The target is a BolA-family transcriptional regulator from Sphingomonas.

Target sequence: MPMEGDEIAALIRAGIPDAEVEMTDLAGDKDHWSARVTSASFAGMPRVRQHQAVYAALGGRMGGVLHALQLTTAIPK

Starting nanobody, numbered sequentially along the chain: QVQLVESGGGLVQAGGSLRLSCAASGSIESIILMGWYRQAPGKERELVAAIITSGRPDYYADSVKGRFTISRDNAKNTVYLQMNSLKPEDTAVYYCAAAARGQTGLYWGQGTQVTVSS

This is the structural model for those sequences.
């Protein structure tokens, strides 16, 4: 069953409480997502660890959905 | 605005059980996830369990799987954490939190103390 973008964003914010999350449905199919996750907590982290924190917040429950997720991480300006 | 009020904390012996409640009020129709976090002295606050309000049960920390159950009463806009087989390491302040549509960050409750004696 596909997840809504708001639900994916809420899981990310649950794991990274200060995160701003932008979700884009890349094909309009609720199956191929892009996420931009901005958090001050990423400061001083290598990009690999920033991505790992987002994947940990998603808890692996997004098995099928996560295989089609493009992820960008950023620090607030 | 969303307000969250926790209850049900207390002192319990190891092996015992407690049920925490979190009642949501205010702009509750915007809530898409509610969860429980805990913070032990000297430690960072950690996510314990979360539930998406659209009806999919969702996350448990590995340290509590099989012992804790999160549930939601949609009619009362209340989320529960049933905590069974409690251990001293479960001692912490437990916080209810909510993610709302269109918001950055989370709404937080005031916290309720859970103390598990050995």
């Amino acid at each position: 069953m596909p997840m809504e973008g708001d639900e994916i964003a809420a899981l990310i914010r649950a794991g990274i409480p200060d995160a701003e999350v932008e979700m884009t449905d890349l094909a309009g199919d609720k199956d191929h997502w892009s996420a931009r996750v901005t958090s001050a907590s990423f400061a001083g982290m290598p990009r690999v660890r920033q991505h790992q924190a987002v994947y940990a917040a998603l808890g692996g429950r997004m098995g099928g959905v996560l295989h089609a997720l493009q992820l960008t991480t950023a620090i607030p300006k | 605005q969303v307000q969250l009020v926790e209850s049900g904390g207390g002192l319990v012996q190891a092996g015992g059980s407690l049920r925490l409640s979190c009642a949501a009020s205010g702009s509750i129709e915007s809530i898409i996830l509610m969860g429980w976090y805990r913070q032990a002295p000297g430690k960072e606050r950690e996510l314990v369990a979360a539930i998406i309000t659209s009806g999919r049960p969702d996350y448990y920390a590995d340290s509590v799987k099989g012992r804790f159950t999160i549930s939601r009463d949609n009619a009362k806009n209340t989320v529960y954490l049933q905590m069974n087989s409690l251990k001293p390491e479960d001692t912490a302040v437990y916080y209810c939190a909510a993610a709302a549509r269109g918001q950055t960050g989370l709404y937080w409750g005031q916290g309720t103390q859970v103390t598990v004696s050995s």

All structures and changes in binding described here come from computation, and none has been measured.

Problem: With the starting nanobody as the reference, what does Ile52→Ala + Asp58→Leu + Gln103→Arg + Gly105→Ser do?

Solution: The design underperforms in silico, and its placement on the target is uncertain. In the reference, the nanobody's Ile52 lies against target Glu7 and Leu11, and its Asp58 forms a salt bridge with target Arg61. Alanine offers less nonpolar surface and leucine has no charge, but with CDR3 also altered, no single mutation can be blamed.

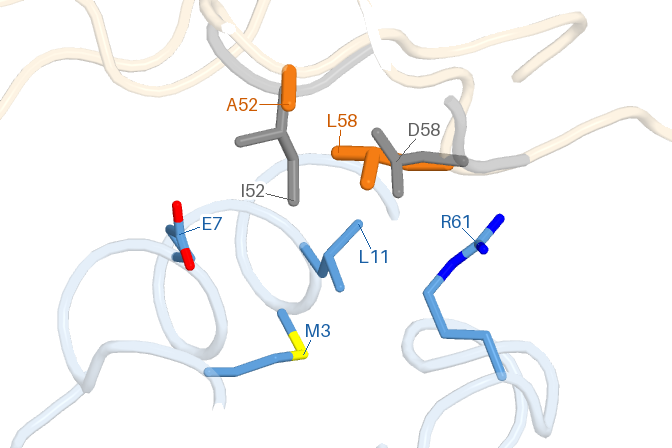
Asp58→Leu and Ile52→Ala are laid onto the earlier pose near target Glu7, Leu11 and Arg61, with old side chains gray, new ones orange and target residues blue. Only one of the repeated predictions is pictured each time, with dashes for its possible hydrogen bonds; some don't hold up in repeat predictions, and the text doesn't count them.

Problem: How does Leu33→Glu + Arg56→Lys, in CDR1 and CDR2, compare with the reference?

Solution: The pair is expected to hurt, and no reliable complex emerges. Leu33 normally rests on the target's Ala10, Leu11 and Ala14, a nonpolar helix face where a carboxylate would shed water with little in return. That makes glutamate the likelier cause, since Arg56 only grazes target Met1 and lysine keeps its charge.

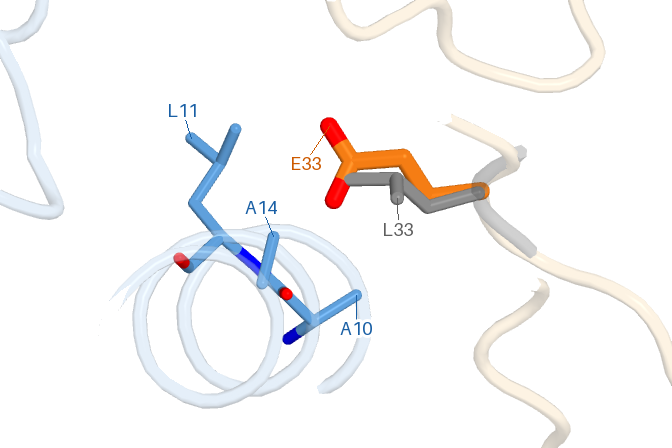
Leu33→Glu is overlaid on the earlier pose beside target Ala10, Leu11 and Ala14.

Problem: What happens with Tyr59→Gln alone, in CDR2?

Solution: It performs about level with the reference in silico and is not kept. Tyrosine only brushes target Arg61, whereas glutamine touches target Leu11 and hydrogen-bonds to the backbone of Ala57. Meanwhile, the nanobody's Leu47 loses target Ala14 and its Thr104 loses Glu20, so gains and losses may cancel.

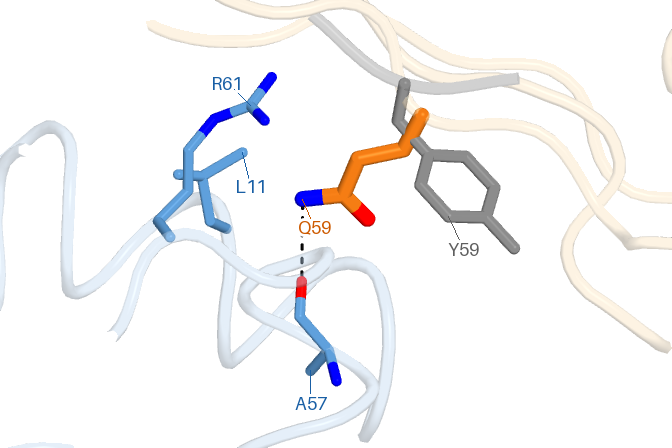
Tyr59→Gln is shown with target Leu11, Ala57 and Arg61.

Problem: How does the nanobody fare with Ile52→Leu + Gly105→Gln?

Solution: It underperforms in silico, with no dependable binding geometry. Leucine preserves the size and nonpolar character that Ile52 presents to target Glu7 and Leu11. The larger chemical change is in CDR3, where Gly105 skims target Arg13, Pro17 and Ala19 and a glutamine may not fit, though this design cannot separate the mutations.

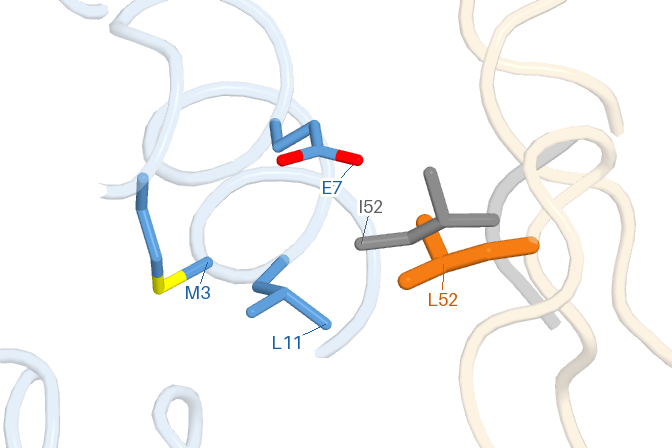
Ile52→Leu appears beside target Met3, Glu7 and Leu11.

Problem: What is the effect of Gly105→Ser + Leu106→Phe, neighbors in CDR3?

Solution: These mutations are expected to hurt, and the prediction settles on no clear arrangement. Leu106 sits against target Arg13 and Pro17 in the reference. A rigid ring there, next to a new side chain at 105, could crowd the loop where it meets the end of the target helix.

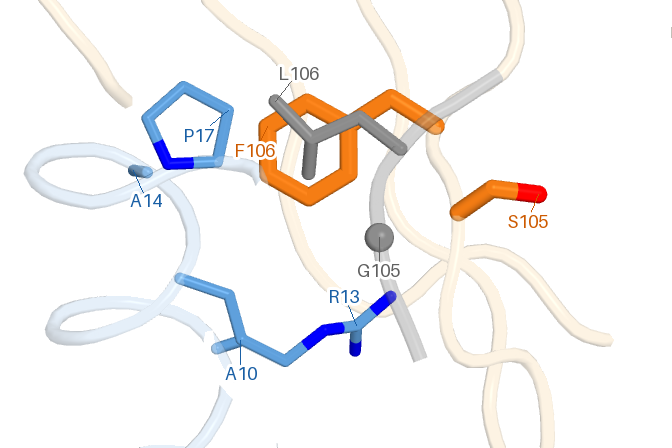
Leu106→Phe and Gly105→Ser are drawn with target Ala10, Arg13, Ala14 and Pro17.

Problem: What does Gly105→His do by itself?

Solution: The design underperforms the reference in silico and cannot be placed with confidence. Here the loss traces to one position, even though Gly105 makes only glancing contact with the target. Glycine may be needed because space near target Pro17 is tight, or because the loop adopts a backbone shape that other residues resist.

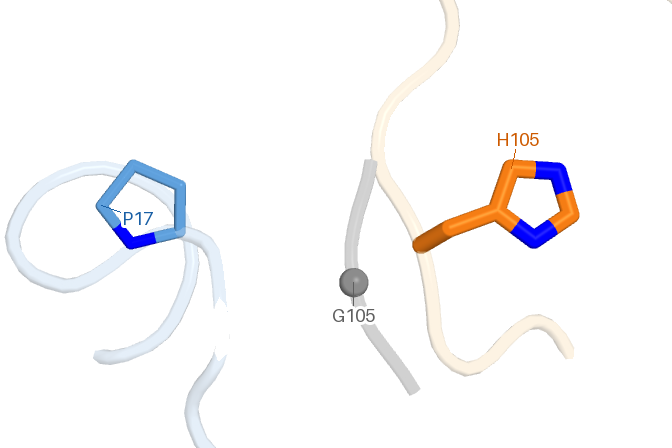
Gly105→His is shown near target Pro17.

Problem: Does Ile32→Leu + Gly105→Asp change the predicted binding?

Solution: Yes, it is expected to hurt, leaving the complex poorly defined. Ile32, in CDR1, covers target Asp6 and Ala10, and leucine would branch differently there. Aspartate might seem a partner for nearby target Arg13, but the result matches the other replacements of Gly105, which could account for it whatever Leu32 does.

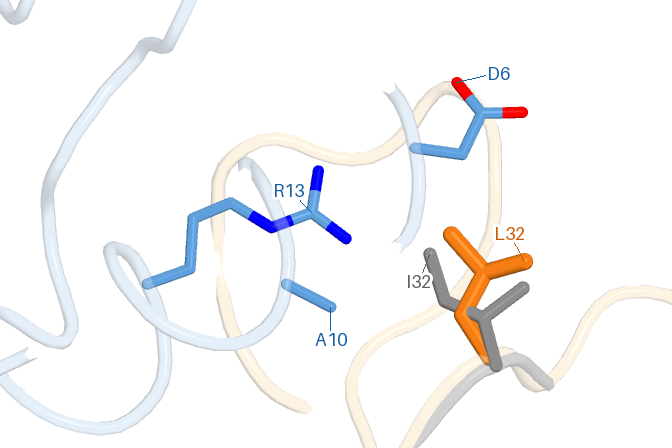
Ile32→Leu is superimposed on the earlier pose with target Asp6, Ala10 and Arg13.

Problem: What follows from Leu33→Phe + Asp58→Arg?

Solution: In silico, this design underperforms and has no trustworthy pose. Phenylalanine is nonpolar but may be too bulky for leucine's place over target Ala10, Leu11 and Ala14. Arginine at 58 would replace the salt bridge to target Arg61 with a meeting of like charges. Either could be responsible.

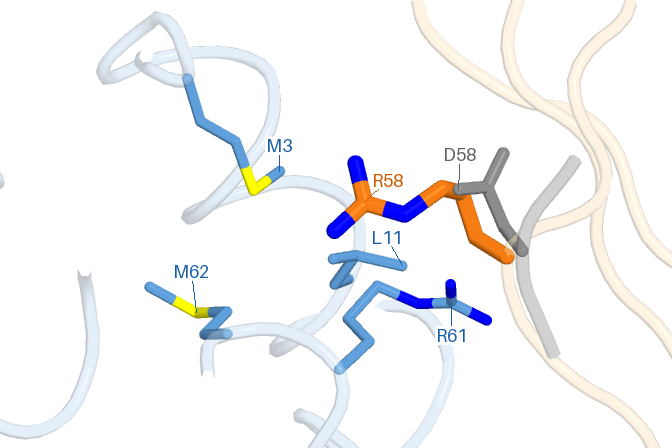
Asp58→Arg is laid onto the earlier pose among target Met3, Leu11, Arg61 and Met62.

Problem: How does Ala99→Ile, in CDR3, affect the design?

Solution: It outperforms the reference in silico and replaces it. Alanine reaches only target Ala10, while isoleucine extends across Ala10, Arg13 and Ala14, probably burying more of the helix face. The surrounding loop adjusts: the backbone hydrogen bond from Ala100 to target Arg13 gives way to one from Thr104, Arg101 no longer lies snugly against target Asp6, and Thr104 leaves Glu20.

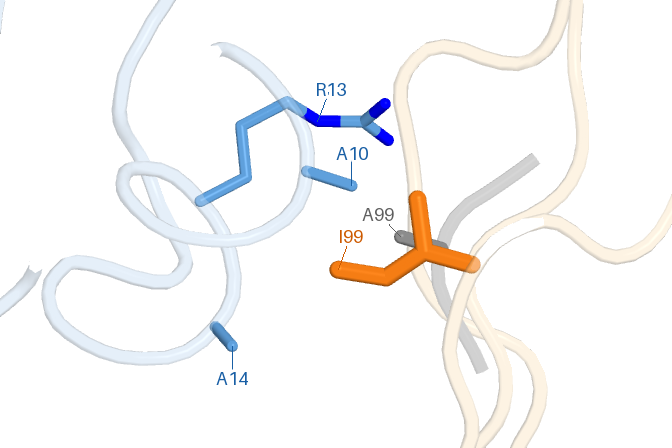
Ala99→Ile is shown against target Ala10, Arg13 and Ala14.

Problem: With Ile99 in place, what does Pro57→Ile + Tyr59→Gln do in CDR2?

Solution: The pair is expected to help, and this design becomes the reference. Pro57 has no lasting target contact, but isoleucine meets the nonpolar target residues Met3 and Leu11. Gln59 hydrogen-bonds to the backbone of target Ala57, which tyrosine only grazes. Elsewhere, Arg56 gains a salt bridge with target Glu7, and Asp58 a backbone hydrogen bond with Arg61. Gln59 was neutral alone in the starting nanobody, so Ile57 may matter more, but they could also cooperate.

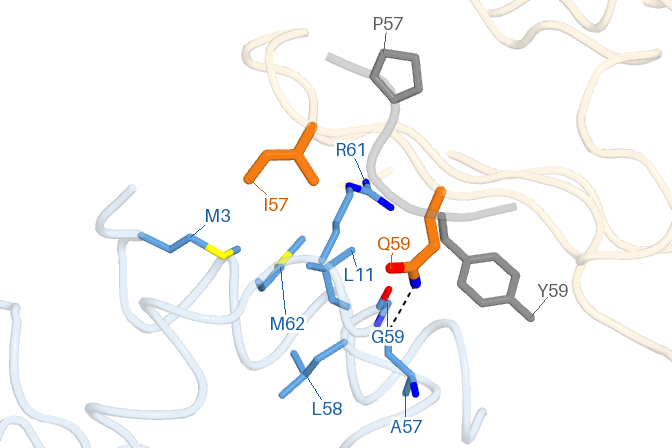
Tyr59→Gln and Pro57→Ile appear with target residues including Met3, Leu11, Ala57 and Arg61.

Problem: How does Ile52→Arg + Gly105→Glu measure up?

Solution: It underperforms by a wide margin in silico, with no credible placement. Arginine could in principle pair with target Glu7, but it would also bring a charge to the spot where Ile52 covers Leu11. Gly105, which now makes a backbone hydrogen bond with target Arg13, is replaced too, so both mutations are suspect.

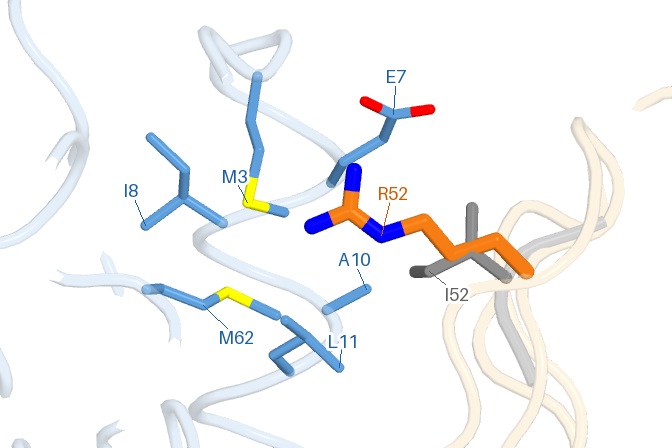
Ile52→Arg is overlaid on the earlier pose near target residues including Glu7, Ile8 and Leu11.

Problem: What comes of Ile52→Leu + Ser54→Arg, both in CDR2?

Solution: The design is expected neither to help nor to hurt, so the reference stands. Leu52 keeps isoleucine's contacts with target Glu7 and Leu11, which points to Gly105→Gln as the cause of the earlier loss involving this leucine. Where Ser54 hardly reaches Glu7, arginine forms salt bridges with target Glu4 and Glu7, touches Met1 and hydrogen-bonds to the backbone of Pro2. However, Arg56 loses its own bridge to Glu7, so one arginine may simply be displacing the other.

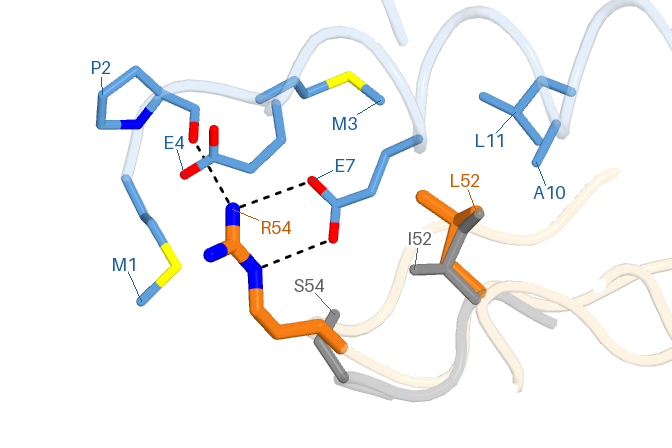
Ile52→Leu and Ser54→Arg are drawn with target residues including Met1, Pro2, Glu4, Glu7 and Leu11.

Problem: What does Leu33→Phe + Ile52→Arg do to the reference?

Solution: It is expected to hurt badly, and the complex cannot be modelled reliably. Leu33 and Ile52 both touch target Leu11, so this design adds bulk and charge around the same nonpolar patch. Each mutation has appeared in another losing design, though neither has been tested alone.

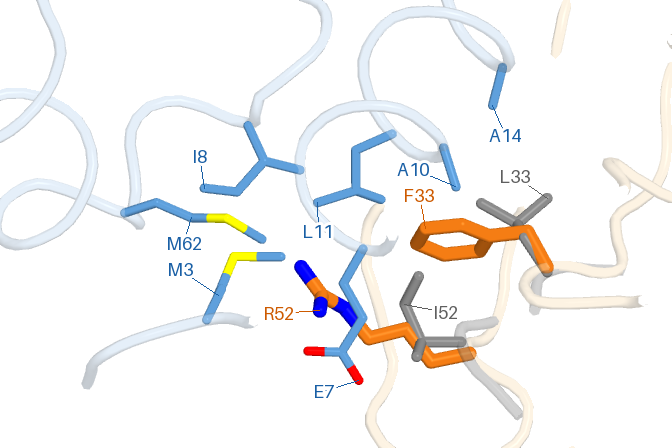
Leu33→Phe and Ile52→Arg are superimposed on the earlier pose near target residues including Glu7, Ala10, Leu11 and Ala14.

Problem: How does Arg56→Tyr + Ile99→Leu + Arg101→Lys + Gln103→Asp fare?

Solution: This combination underperforms in silico. Tyr56 gives up the salt bridge with target Glu7 and finds no stable substitute. Leu99 still meets target Ala10 and Arg13 but misses Ala14, and Gly105 loses its backbone hydrogen bond with Arg13. Lys101 retains the salt bridge with target Asp6, and Asp103 the backbone bond with Arg13. The contacts thus suggest positions 56 and 99, without deciding between them.

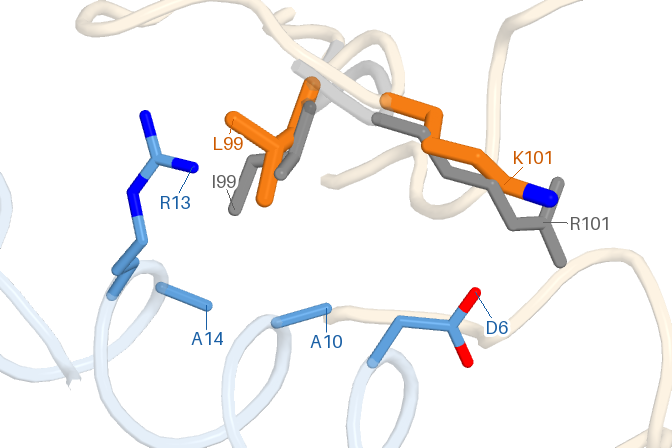
Ile99→Leu and Arg101→Lys are shown with target Asp6, Ala10, Arg13 and Ala14.

Problem: What is the result of Leu33→Gln on its own?

Solution: The design underperforms sharply in silico, and its position on the target becomes uncertain. Glutamine is uncharged and close to leucine in size, so polarity is the probable cause: the side chains of target Ala10, Leu11 and Ala14 offer its amide no hydrogen-bond partner. This single mutation shows how much the predicted binding depends on Leu33.

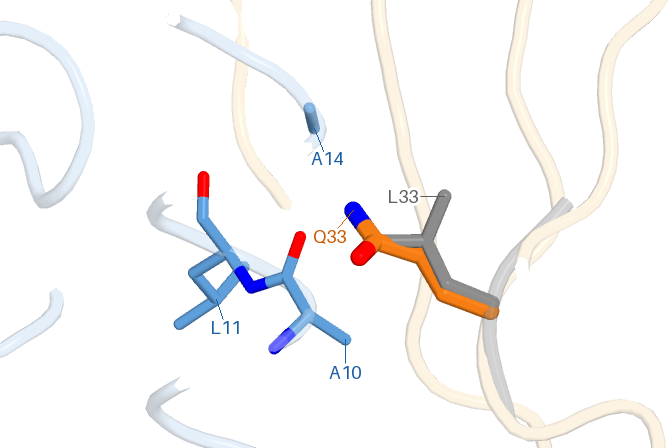
Leu33→Gln appears beside target Ala10, Leu11 and Ala14.

Problem: What about Leu33→Trp + Ser54→Thr + Ala100→Val + Leu106→Ile?

Solution: The set is expected to hurt greatly, and no convincing complex results. Ser54 and Ala100 are marginal to the interface, and isoleucine resembles the Leu106 that rests on target Pro17. Tryptophan is the leading suspect because, like phenylalanine, it may overfill leucine's place on the helix, but the mutations are not separated.

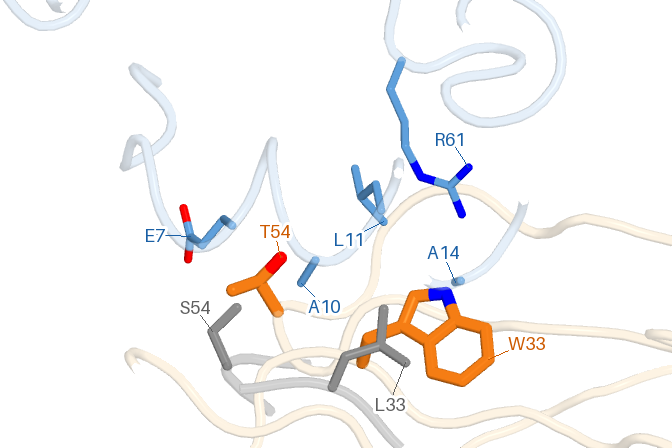
Leu33→Trp and Ser54→Thr are drawn with target residues including Glu7, Ala10, Leu11 and Ala14.

Problem: How does Ser54→Arg + Asp58→Thr + Ala100→Val + Arg101→Ser compare?

Solution: It outperforms in silico and is carried forward as the reference. Arg54 forms a salt bridge with target Asp6, taking over from Arg101, whose serine replacement only brushes that residue. Thr58 keeps the backbone hydrogen bond with target Arg61, so an acid is not essential there. Val100, like alanine, scarcely touches target Arg13. Arg56 loses its bridge to target Glu7 and Ile57 loses Leu11, so the contacts do not clearly explain the gain, and no mutation can take the credit.

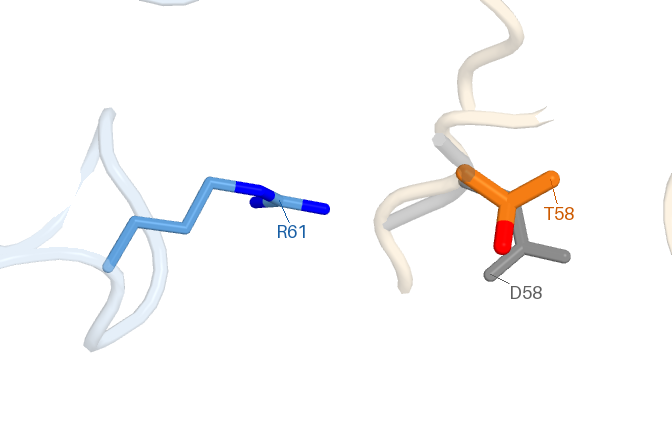
Asp58→Thr is shown with target Arg61.

Problem: What does Gln103→Glu do in CDR3?

Solution: It matches the reference in silico, more or less, and is not adopted. Both residues make a backbone hydrogen bond with target Arg13, and the new charge finds no salt bridge. The side chain here appears to matter little.

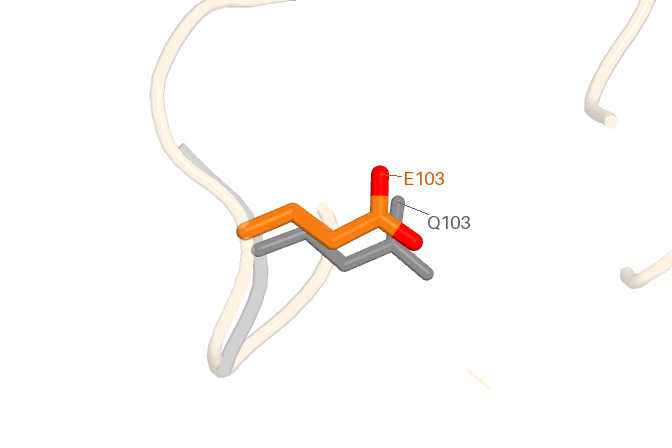
Gln103→Glu is shown with no target residue close enough to be drawn.

The best design overall carries Ser54→Arg + Pro57→Ile + Asp58→Thr + Tyr59→Gln + Ala99→Ile + Ala100→Val + Arg101→Ser. It far outperforms the starting nanobody in silico, though confidence in its predicted interface is only moderate.

Final sequence: QVQLVESGGGLVQAGGSLRLSCAASGSIESIILMGWYRQAPGKERELVAAIITRGRITQYADSVKGRFTISRDNAKNTVYLQMNSLKPEDTAVYYCAAIVSGQTGLYWGQGTQVTVSS

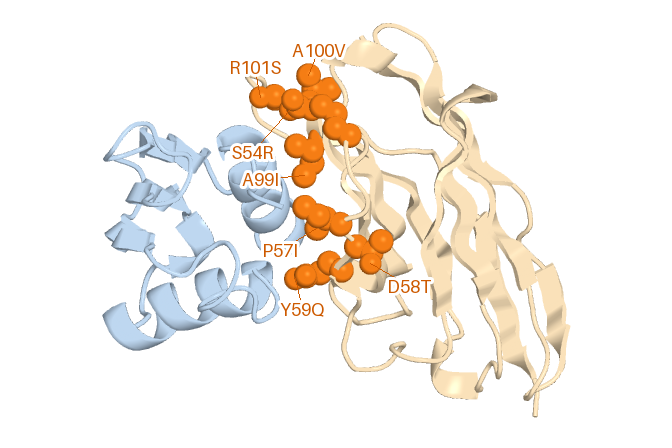
The whole final complex is shown with the target pale blue, the nanobody pale orange and the side chains that differ from the start as orange spheres.

The predictions favor a binder that covers the target's Ala10, Leu11 and Ala14 with aliphatic side chains: leucine at nanobody position 33, isoleucine at 99, and isoleucine or leucine at 52. The retained Ile32 and Leu47 flank this patch, while framework Tyr37 hydrogen-bonds to the backbone of target Ala14. Ile57 extends the nonpolar contact to target Met3, and Leu106 to Pro17.

Around that core, the favored designs keep a positive side chain near the target's acidic Asp6 and Glu7, supplied in the end by Arg54. Gln59 hydrogen-bonds to target Ala57 and Arg61. Positions 58, 103 and 105 make backbone hydrogen bonds, the first with target Arg61 and the others with Arg13, and while 58 and 103 accept some substitutions, 105 does best as glycine.

Above all, the predictions argue against a polar residue at 33 and any of the tested replacements for Gly105. With less certainty, because they were tried only in combination, they also disfavor an aromatic ring at 33 and arginine at 52.